Designing a minibinder against CDP-paratose 2-epimerase

The surface covered by the binder is mostly helical, with a short strand and loop along one edge, and it mixes exposed hydrophobic side chains with several lysines. It belongs to CDP-paratose 2-epimerase from an Ignavibacteria bacterium, and the sequence used may be just one domain of that protein.

Target sequence: MEKFVNSFSIKTDLGKIFRFHLDPKNLKLVSTPNLNLRFIESTSPLQKNSQVKIKFDILPFIPIEWHLVIEDLVDNELIVDVQTKGPFKYWKHKHYFKQLFDGTVVITDEIEYDAGWLGKIFAPLIKWQLNKMFKFRYKIIESLFGG

The starting design is a 93-residue minibinder that lays two helices and their connecting loop across this surface.

Starting sequence: DDDDDELTEEDREINRALRVLYLRLFDERAPEARANYRAALRGRGFSPARRARLLNAFVREYYETKDDFVDLLLEPRSELVRRRRRRRRRRRR

Predicted structure:
């Protein structure tokens, strides 16, 4: 079981940035280019038990389906998605939202995942990909909501 | 035994050929990836200038990370080759 955690701070409206995360079509905007993310099925806005079905490219541009369900959702505080079909043995992603007194919103992405024995071989790629994804995601969010 | 974990010249040649292939496949898919991202920017109320900036950031990210992505794709193969060589040495003892 691996754990990935990343945090980002931005001065913006908490409700707007939370709702941005409830529209699954926005995932495409914030996904790194190498994945070439495509949608099979999604519902907007996301609610508890909503499904998101996507396809993306891994080794070497082999399309993989990834199905996620929203396990928990607390307005302006928390979104939890879990894998129901995909490349991992286990995947749970918690999106935490917190607004500080000065108006700053802190977004914390906490991922627990298990990729099995093949994941041990691909571990550097997976960790690199997660890091690049959140760096790119926060760059795009900064462009959309900053300033 | 650390010296025994180095790749043979034959395995290095295979990795070089795979790298060329992967970079070519990555480059051949770039227009599709760009077009898909451009389509995703439509219908959101963004100005033409904002859409252009977002698309340029996407394309820049694509080429800035391409070589590292491909090198990381090849690392599993290198490790499997090293494991196979270590296992063969143990069996000959």
């Amino acid at each position: 079981m691996e754990k990935f955690v990343n945090s980002f701070s931005i001065k913006t409206d908490l409700g707007k940035i939370f709702r941005f995360h409830l529209d699954p079509k926005n995932l495409k905007l914030v996904s790194t280019p190498n994945l070439n993310l495509r949608f099979i099925e999604s519902t907007s806005p996301l609610q508890k038990n909503s499904q998101v079905k996507i396809k993306f490219d891994i080794l070497p541009f082999i399309p993989i389906e990834w199905h996620l369900v929203i396990e928990d959702l607390v307005d302006n505080e928390l979104i939890v998605d879990v894998q129901t079909k995909g490349p991992f043995k286990y995947w749970k992603h918690k999106h935490y939202f917190k607004q500080l007194f000065d108006g700053t919103v802190v977004i914390t992405d906490e991922i627990e995942y298990d990729a099995g024995w093949l994941g041990k071989i691909f571990a550097p790629l997976i960790k690199w990909q997660l890091n690049k994804m959140f760096k790119f995601r926060y760059k795009i969010i900064e462009s959309l909501f900053g300033g | 035994d650390d010296d025994d974990d180095e790749l043979t010249e034959e395995d290095r040649e295979i990795n070089r050929a795979l790298r060329v292939l992967y970079l070519r496949l990555f480059d051949e898919r770039a227009p599709e990836a760009r077009a898909n991202y451009r389509a995703a920017l439509r219908g959101r109320g963004f100005s033409p200038a904002r859409r252009a900036r977002l698309l340029n950031a996407f394309v820049r990210e694509y080429y800035e990370t391409k070589d590292d992505f491909v090198d990381l794709l090849l690392e599993p193969r290198s490790e499997l080759v090293r494991r196979r060589r270590r296992r063969r040495r143990r069996r000959r003892r």

Every structure and binding outcome here is computed, and none is measured. Each candidate is built on the best design so far, called the current lead, and is compared with it.

Once R29Q and F69Y are made, the binder is predicted to grip the target more tightly than the starting design does. In the first helix, Arg29 lies against target Phe61, whereas Gln29 meets target Asn36 and Pro60 and hydrogen bonds to Asp57. In the second helix, Tyr69 keeps the old ring's contacts with target Leu125 and Trp128, trades Asn34 for Leu35, Ile58 and Gln129, and hydrogen bonds to the Ile58 backbone. Either change could be responsible, and both carry forward in the new lead.

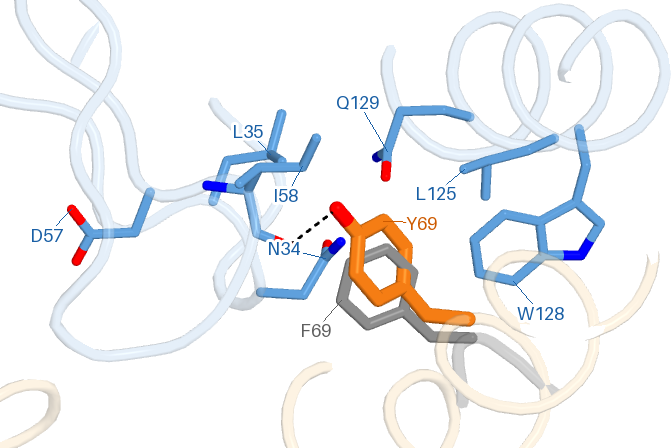
F69Y near target Leu35, Ile58, Leu125 and Trp128, with the old side chain gray, the new one orange and target residues blue. Only one of the repeated predictions is pictured each time, with dashes for its possible hydrogen bonds; only those that persist from model to model count as bonds in the text.

In the next candidate, F26V and Y69Q appear to compromise predicted binding severely. Phe26 covers target Asn34 and Pro60, but valine only grazes the proline. Gln69 retains target Trp128 alone and loses the backbone hydrogen bond. Removing two rings probably leaves the interface poorly filled.

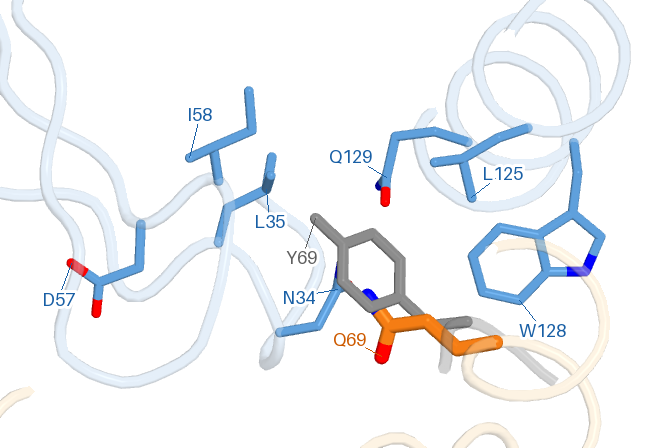
Y69Q with target Leu35, Ile58, Leu125 and Trp128.

Q29S and R44A are expected to weaken the complex greatly. Ser29 is too short to keep the bond to target Asp57 or the packing on Asn36 and Pro60. In the binder's loop, Arg44 hydrogen bonds to target Asn26 and the Lys25 backbone and rests on Leu29, which alanine scarcely reaches. Both sites lose bulk as well as polar contacts.

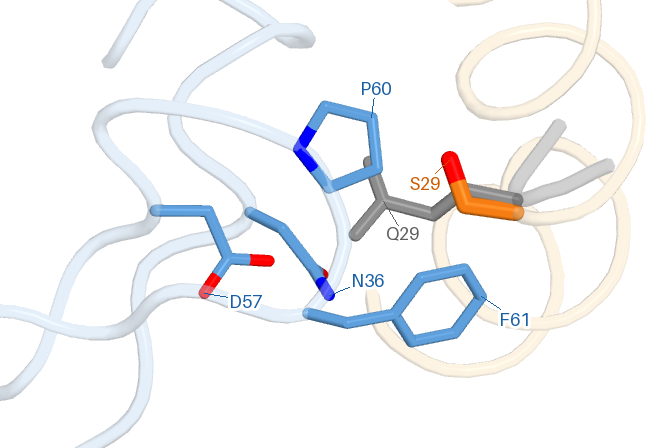
Q29S beside target Asn36, Asp57, Pro60 and Phe61.

Here is what N36Y and L80Y do in the model: they keep affinity about the same. Binder Tyr36 gains packing on target Lys28 and Arg38, while Tyr80 loses the leucine's faint touch on target Ile121. An added contact need not bring a predicted gain, and neither change is kept.

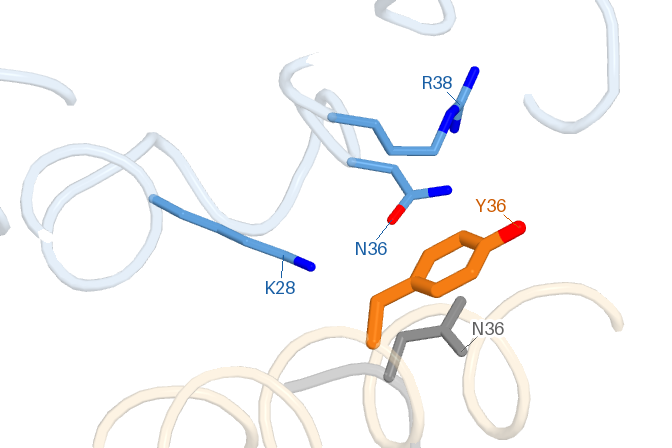
N36Y among target Lys28, Asn36 and Arg38.

As long as R60V and E61R are included, the binder is predicted to underperform the current lead. Binder position 60 makes no lasting contact with either side chain. Arg61 still lies on target Pro33 and Phe136, as the glutamate does, but brings a positive charge near Lys139. Repulsion is a plausible cause.

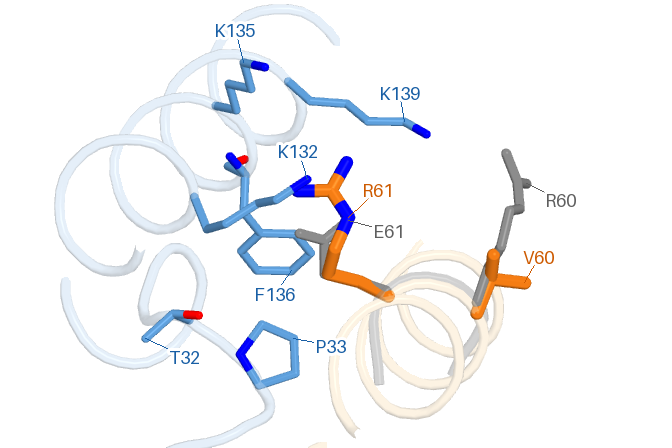
E61R and R60V near target Pro33, Lys132, Phe136 and Lys139.

For F26V with R60E, the affinity prediction is a steep decline from the current lead. Val26 again gives up target Asn34 and most of its hold on Pro60, while Glu60 merely brushes target Lys139. Two large losses now share F26V, which points to the missing ring, although that change is never tested alone.

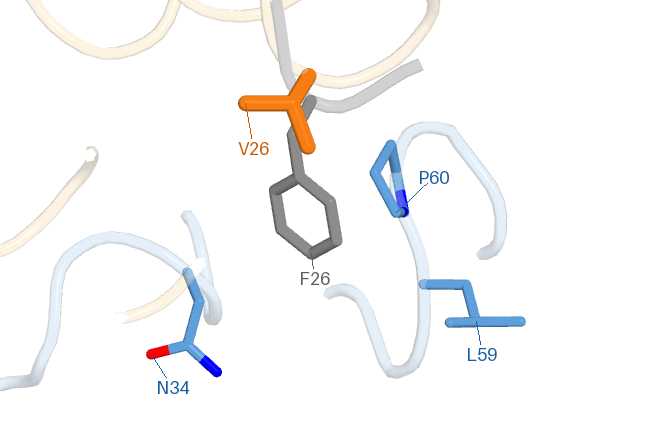
F26V facing target Asn34, Leu59 and Pro60.

Once R60Y and Y69L are made, the binder is expected to grip more loosely than the current lead. Tyr60 hardly reaches target Lys139. Leu69 touches target Asn34 and Trp128 but loses Leu35, Ile58, Leu125, Gln129 and the backbone bond. Hydrophobicity alone seems a poor substitute for tyrosine's reach and hydroxyl.

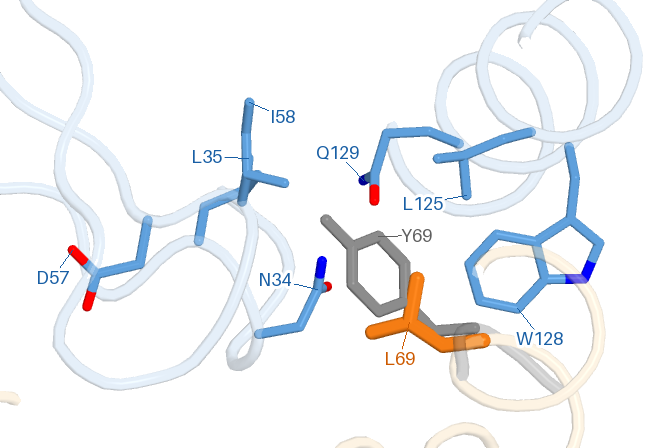
Y69L with target Asn34, Ile58, Leu125 and Trp128.

Computationally, D68Y and P76M appear to be neutral. Tyr68 lies against target Trp128, as the aspartate does. Met76 keeps the proline's contacts with target Ile121 and Phe122 and adds Pro124. The extra bulk brings no evident benefit, so the lead stands.

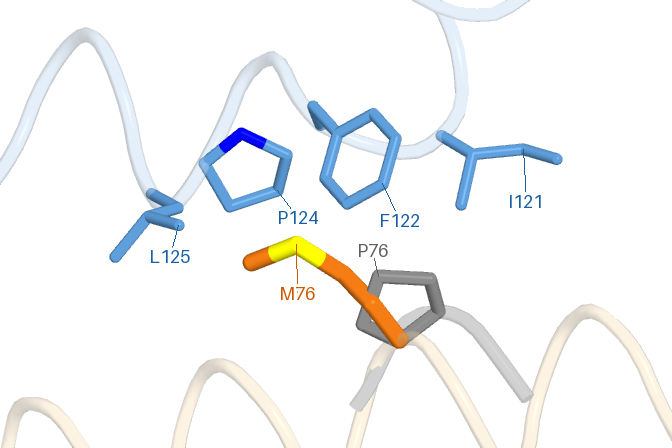
P76M against target Ile121, Phe122 and Pro124.

A33V and T65Q are expected to leave the strength of the complex essentially unchanged. Val33 sits more fully on target Asn36 than alanine does, but binder Gln29 loses its contact with that residue. Gln65 preserves the threonine's packing on target Trp128 and Lys132 and adds a hydrogen bond to Thr32. Such a bond may gain little because it replaces bonds to water.

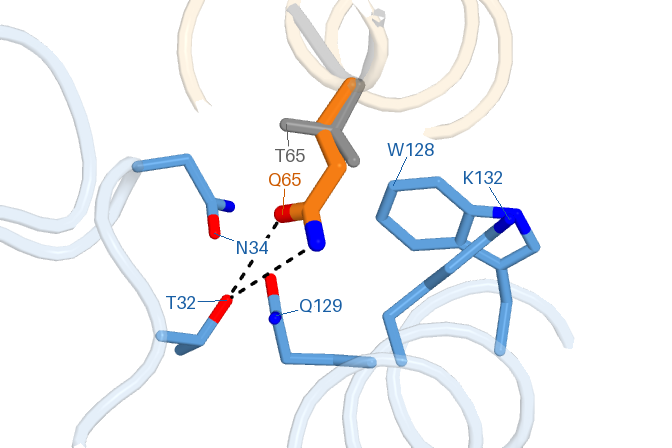
T65Q near target Thr32, Trp128 and Lys132.

With F26Y and R50T, predicted affinity holds steady. Tyr26 covers target Asn34 and Pro60 just as phenylalanine does, supporting the idea that the ring is what matters here. Binder position 50 only skims the region around target Leu144, before and after.

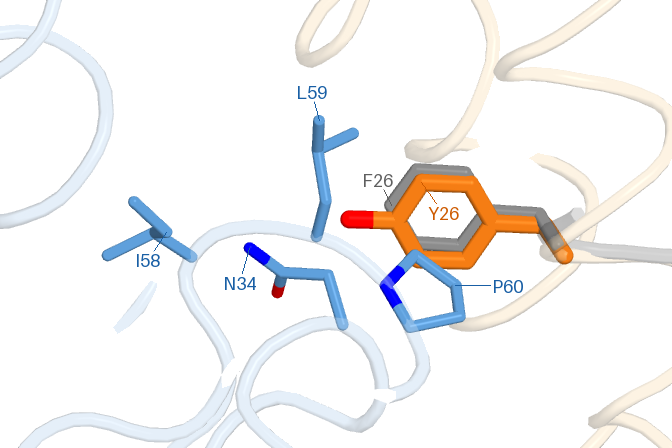
F26Y beside target Asn34 and Pro60.

As long as Q29Y and T65V are included, the binder is expected to fall short of the current lead. Tyr29 keeps the bond to target Asp57 and adds bonds to Asn36 and Arg38, while Val65 adds target Asn34 to the threonine's contacts. Elsewhere, binder Leu25 loses target Phe61 and binder Tyr69 loses target Gln129. With gains at both changed sites, the contacts do not clearly explain the decline.

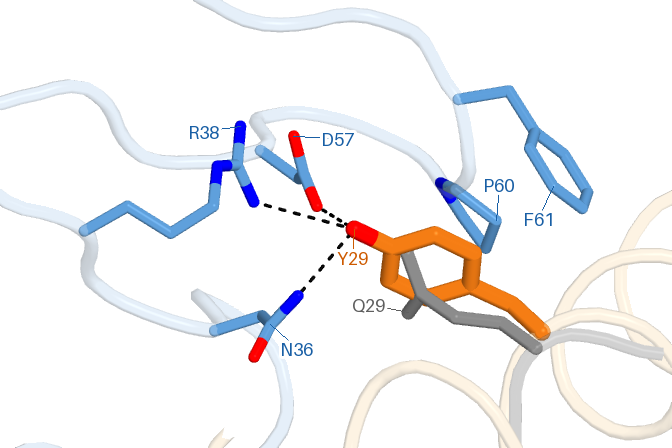
Q29Y among target Asn36, Arg38, Asp57, Pro60 and Phe61.

For A57L with P76A, the affinity prediction is an improvement over the current lead. Ala57 hardly reaches the target, whereas leucine settles against its Lys139 and Ile140. Ala76 keeps target Ile121 and Phe122, and binder Glu79 and Arg83 now meet Ile121 too. Leucine may fill a gap, and removing proline may regularize the second helix, though the earlier methionine brought no gain. The credit cannot be divided, and both changes enter the new lead.

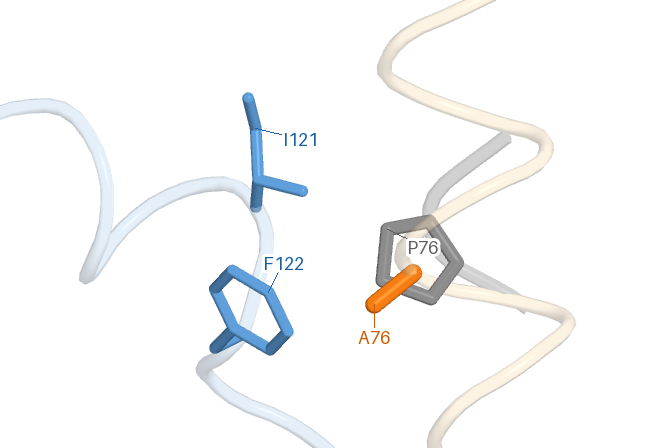
P76A against target Ile121 and Phe122.

Once L41W and A76F are made, the binder is predicted to hold the target more loosely than the current lead. Trp41 still meets target Leu29, and Phe76 still meets target Ile121 and Phe122. Binder Asn36 gains hydrogen bonds, but binder Arg44 loses its contacts with target Lys25 and Leu29. The bulky tryptophan may be crowding the neighboring loop.

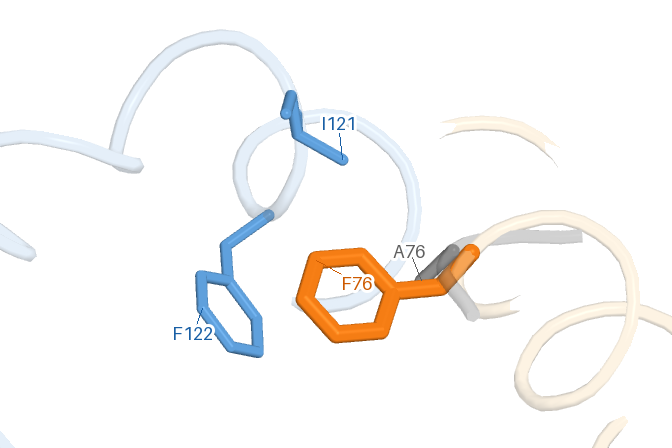
A76F against target Ile121 and Phe122.

In the model, E28L and R83E appear neutral for binding. Leu28 rests on target Phe61 as the glutamate does, and Glu83 lets go of target Ile121. The contact made by binder Arg83 therefore looks dispensable.

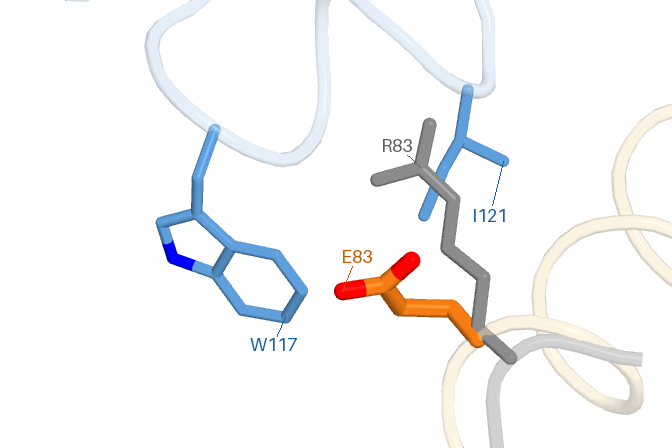
R83E near target Trp117 and Ile121.

E28Q and F58D are expected to weaken the complex drastically, and no reliable bound arrangement emerges, so new contacts cannot be read. In the lead, Glu28 touches target Phe61, and Phe58 lies on target Pro33 and Phe136. Since leucine seems tolerated at 28, the likelier cause is replacing the ring at 58 with a small charged group that is costly to bury.

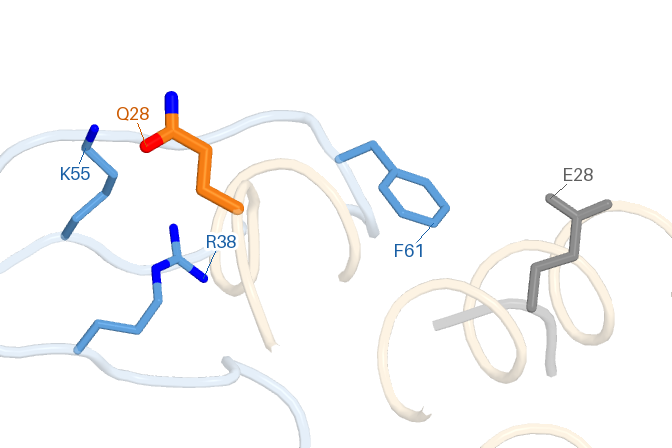
E28Q, with the variant laid onto the earlier design's pose, near target Arg38, Lys55 and Phe61.

Here is what L41V and E61H do: they lower predicted affinity sharply. The shorter Val41 no longer holds target Leu29, and binder Tyr37 and Arg44 lose that residue too. His61 stays on target Pro33 and Phe136 but lacks the salt bridge that glutamate makes to Lys139 in this lead. Either loss could matter.

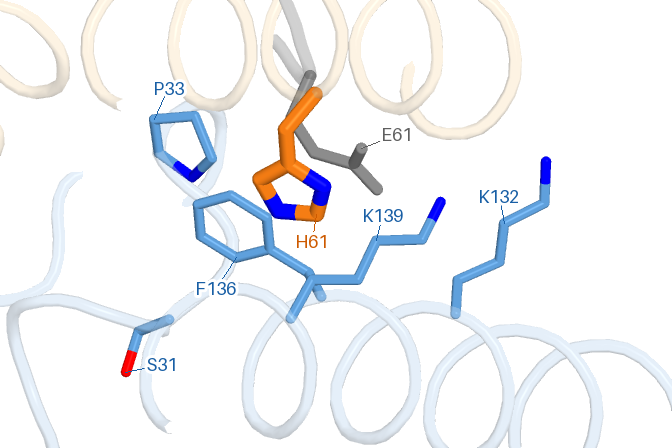
E61H near target Pro33, Phe136 and Lys139.

As long as D68Y and R87L are included, the binder is predicted to track the current lead closely. Tyr68 again simply takes over the aspartate's contact with target Trp128, and neither side chain at binder position 87 engages the target consistently.

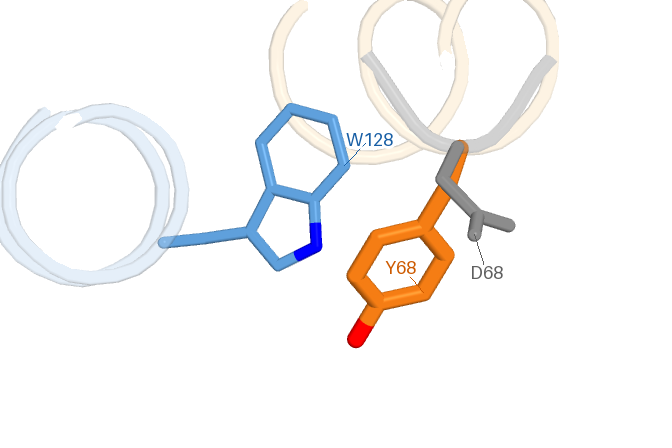
D68Y beside target Trp128.

For Q29F with R44I, the affinity prediction shows no real departure from the current lead. Phe29 keeps the packing on target Asn36, Pro60 and Phe61, and Ile44 keeps that on target Lys25 and Leu29, yet both give up their hydrogen bonds. Set against the earlier serine and alanine, this suggests that filling these sites matters more than bonding there.

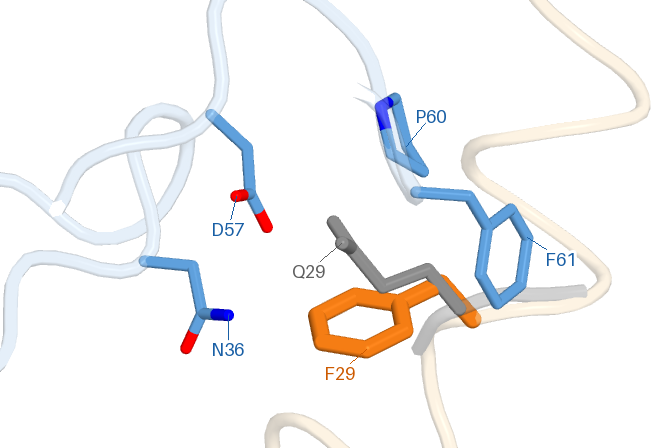
Q29F among target Asn36, Asp57, Pro60 and Phe61.

The best design overall carries R29Q, A57L, F69Y and P76A. It is predicted to bind far better than the starting design, and its interface is modelled with confidence.

Final sequence: DDDDDELTEEDREINRALRVLYLRLFDEQAPEARANYRAALRGRGFSPARRARLLNLFVREYYETKDDYVDLLLEARSELVRRRRRRRRRRRR

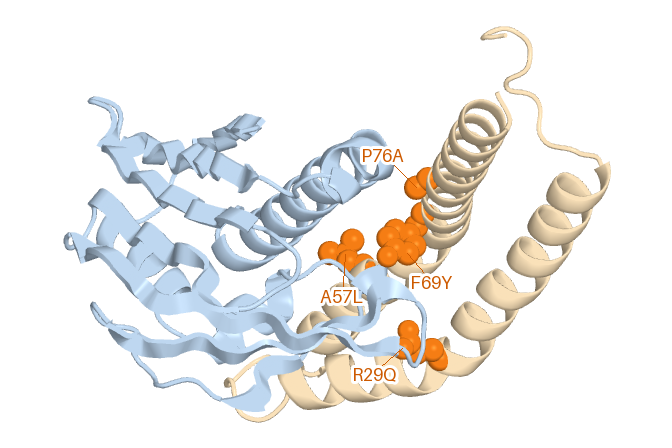
The whole final complex, with the target pale blue, the binder pale orange and side chains that differ from the start as orange spheres.

On this target, the predictions favor a binder that covers the exposed hydrophobic patches with well-fitted side chains, though paired changes make each assignment an inference. They favor tyrosine at binder position 69, reaching from target Trp128 to the Ile58 backbone, an aromatic ring at 26 over target Asn34 and Pro60, and phenylalanine at 58 on target Pro33 and Phe136. Leucine suits binder position 41, against target Leu29, and position 57, against target Ile140. Glutamate suits binder position 61, near target Lys139, and alanine is enough at 76.

Binder positions 29 and 44 seem to need enough bulk to pack, with glutamine and arginine or phenylalanine and isoleucine serving about equally, although tyrosine at 29 appears in a candidate predicted to be weaker. Positions 68, 83 and 87 look tolerant. The predictions argue against replacing the key rings with smaller side chains, trimming 29 and 44 together, making 41 smaller or much larger, and placing positive charge at 61 beside the target's lysines.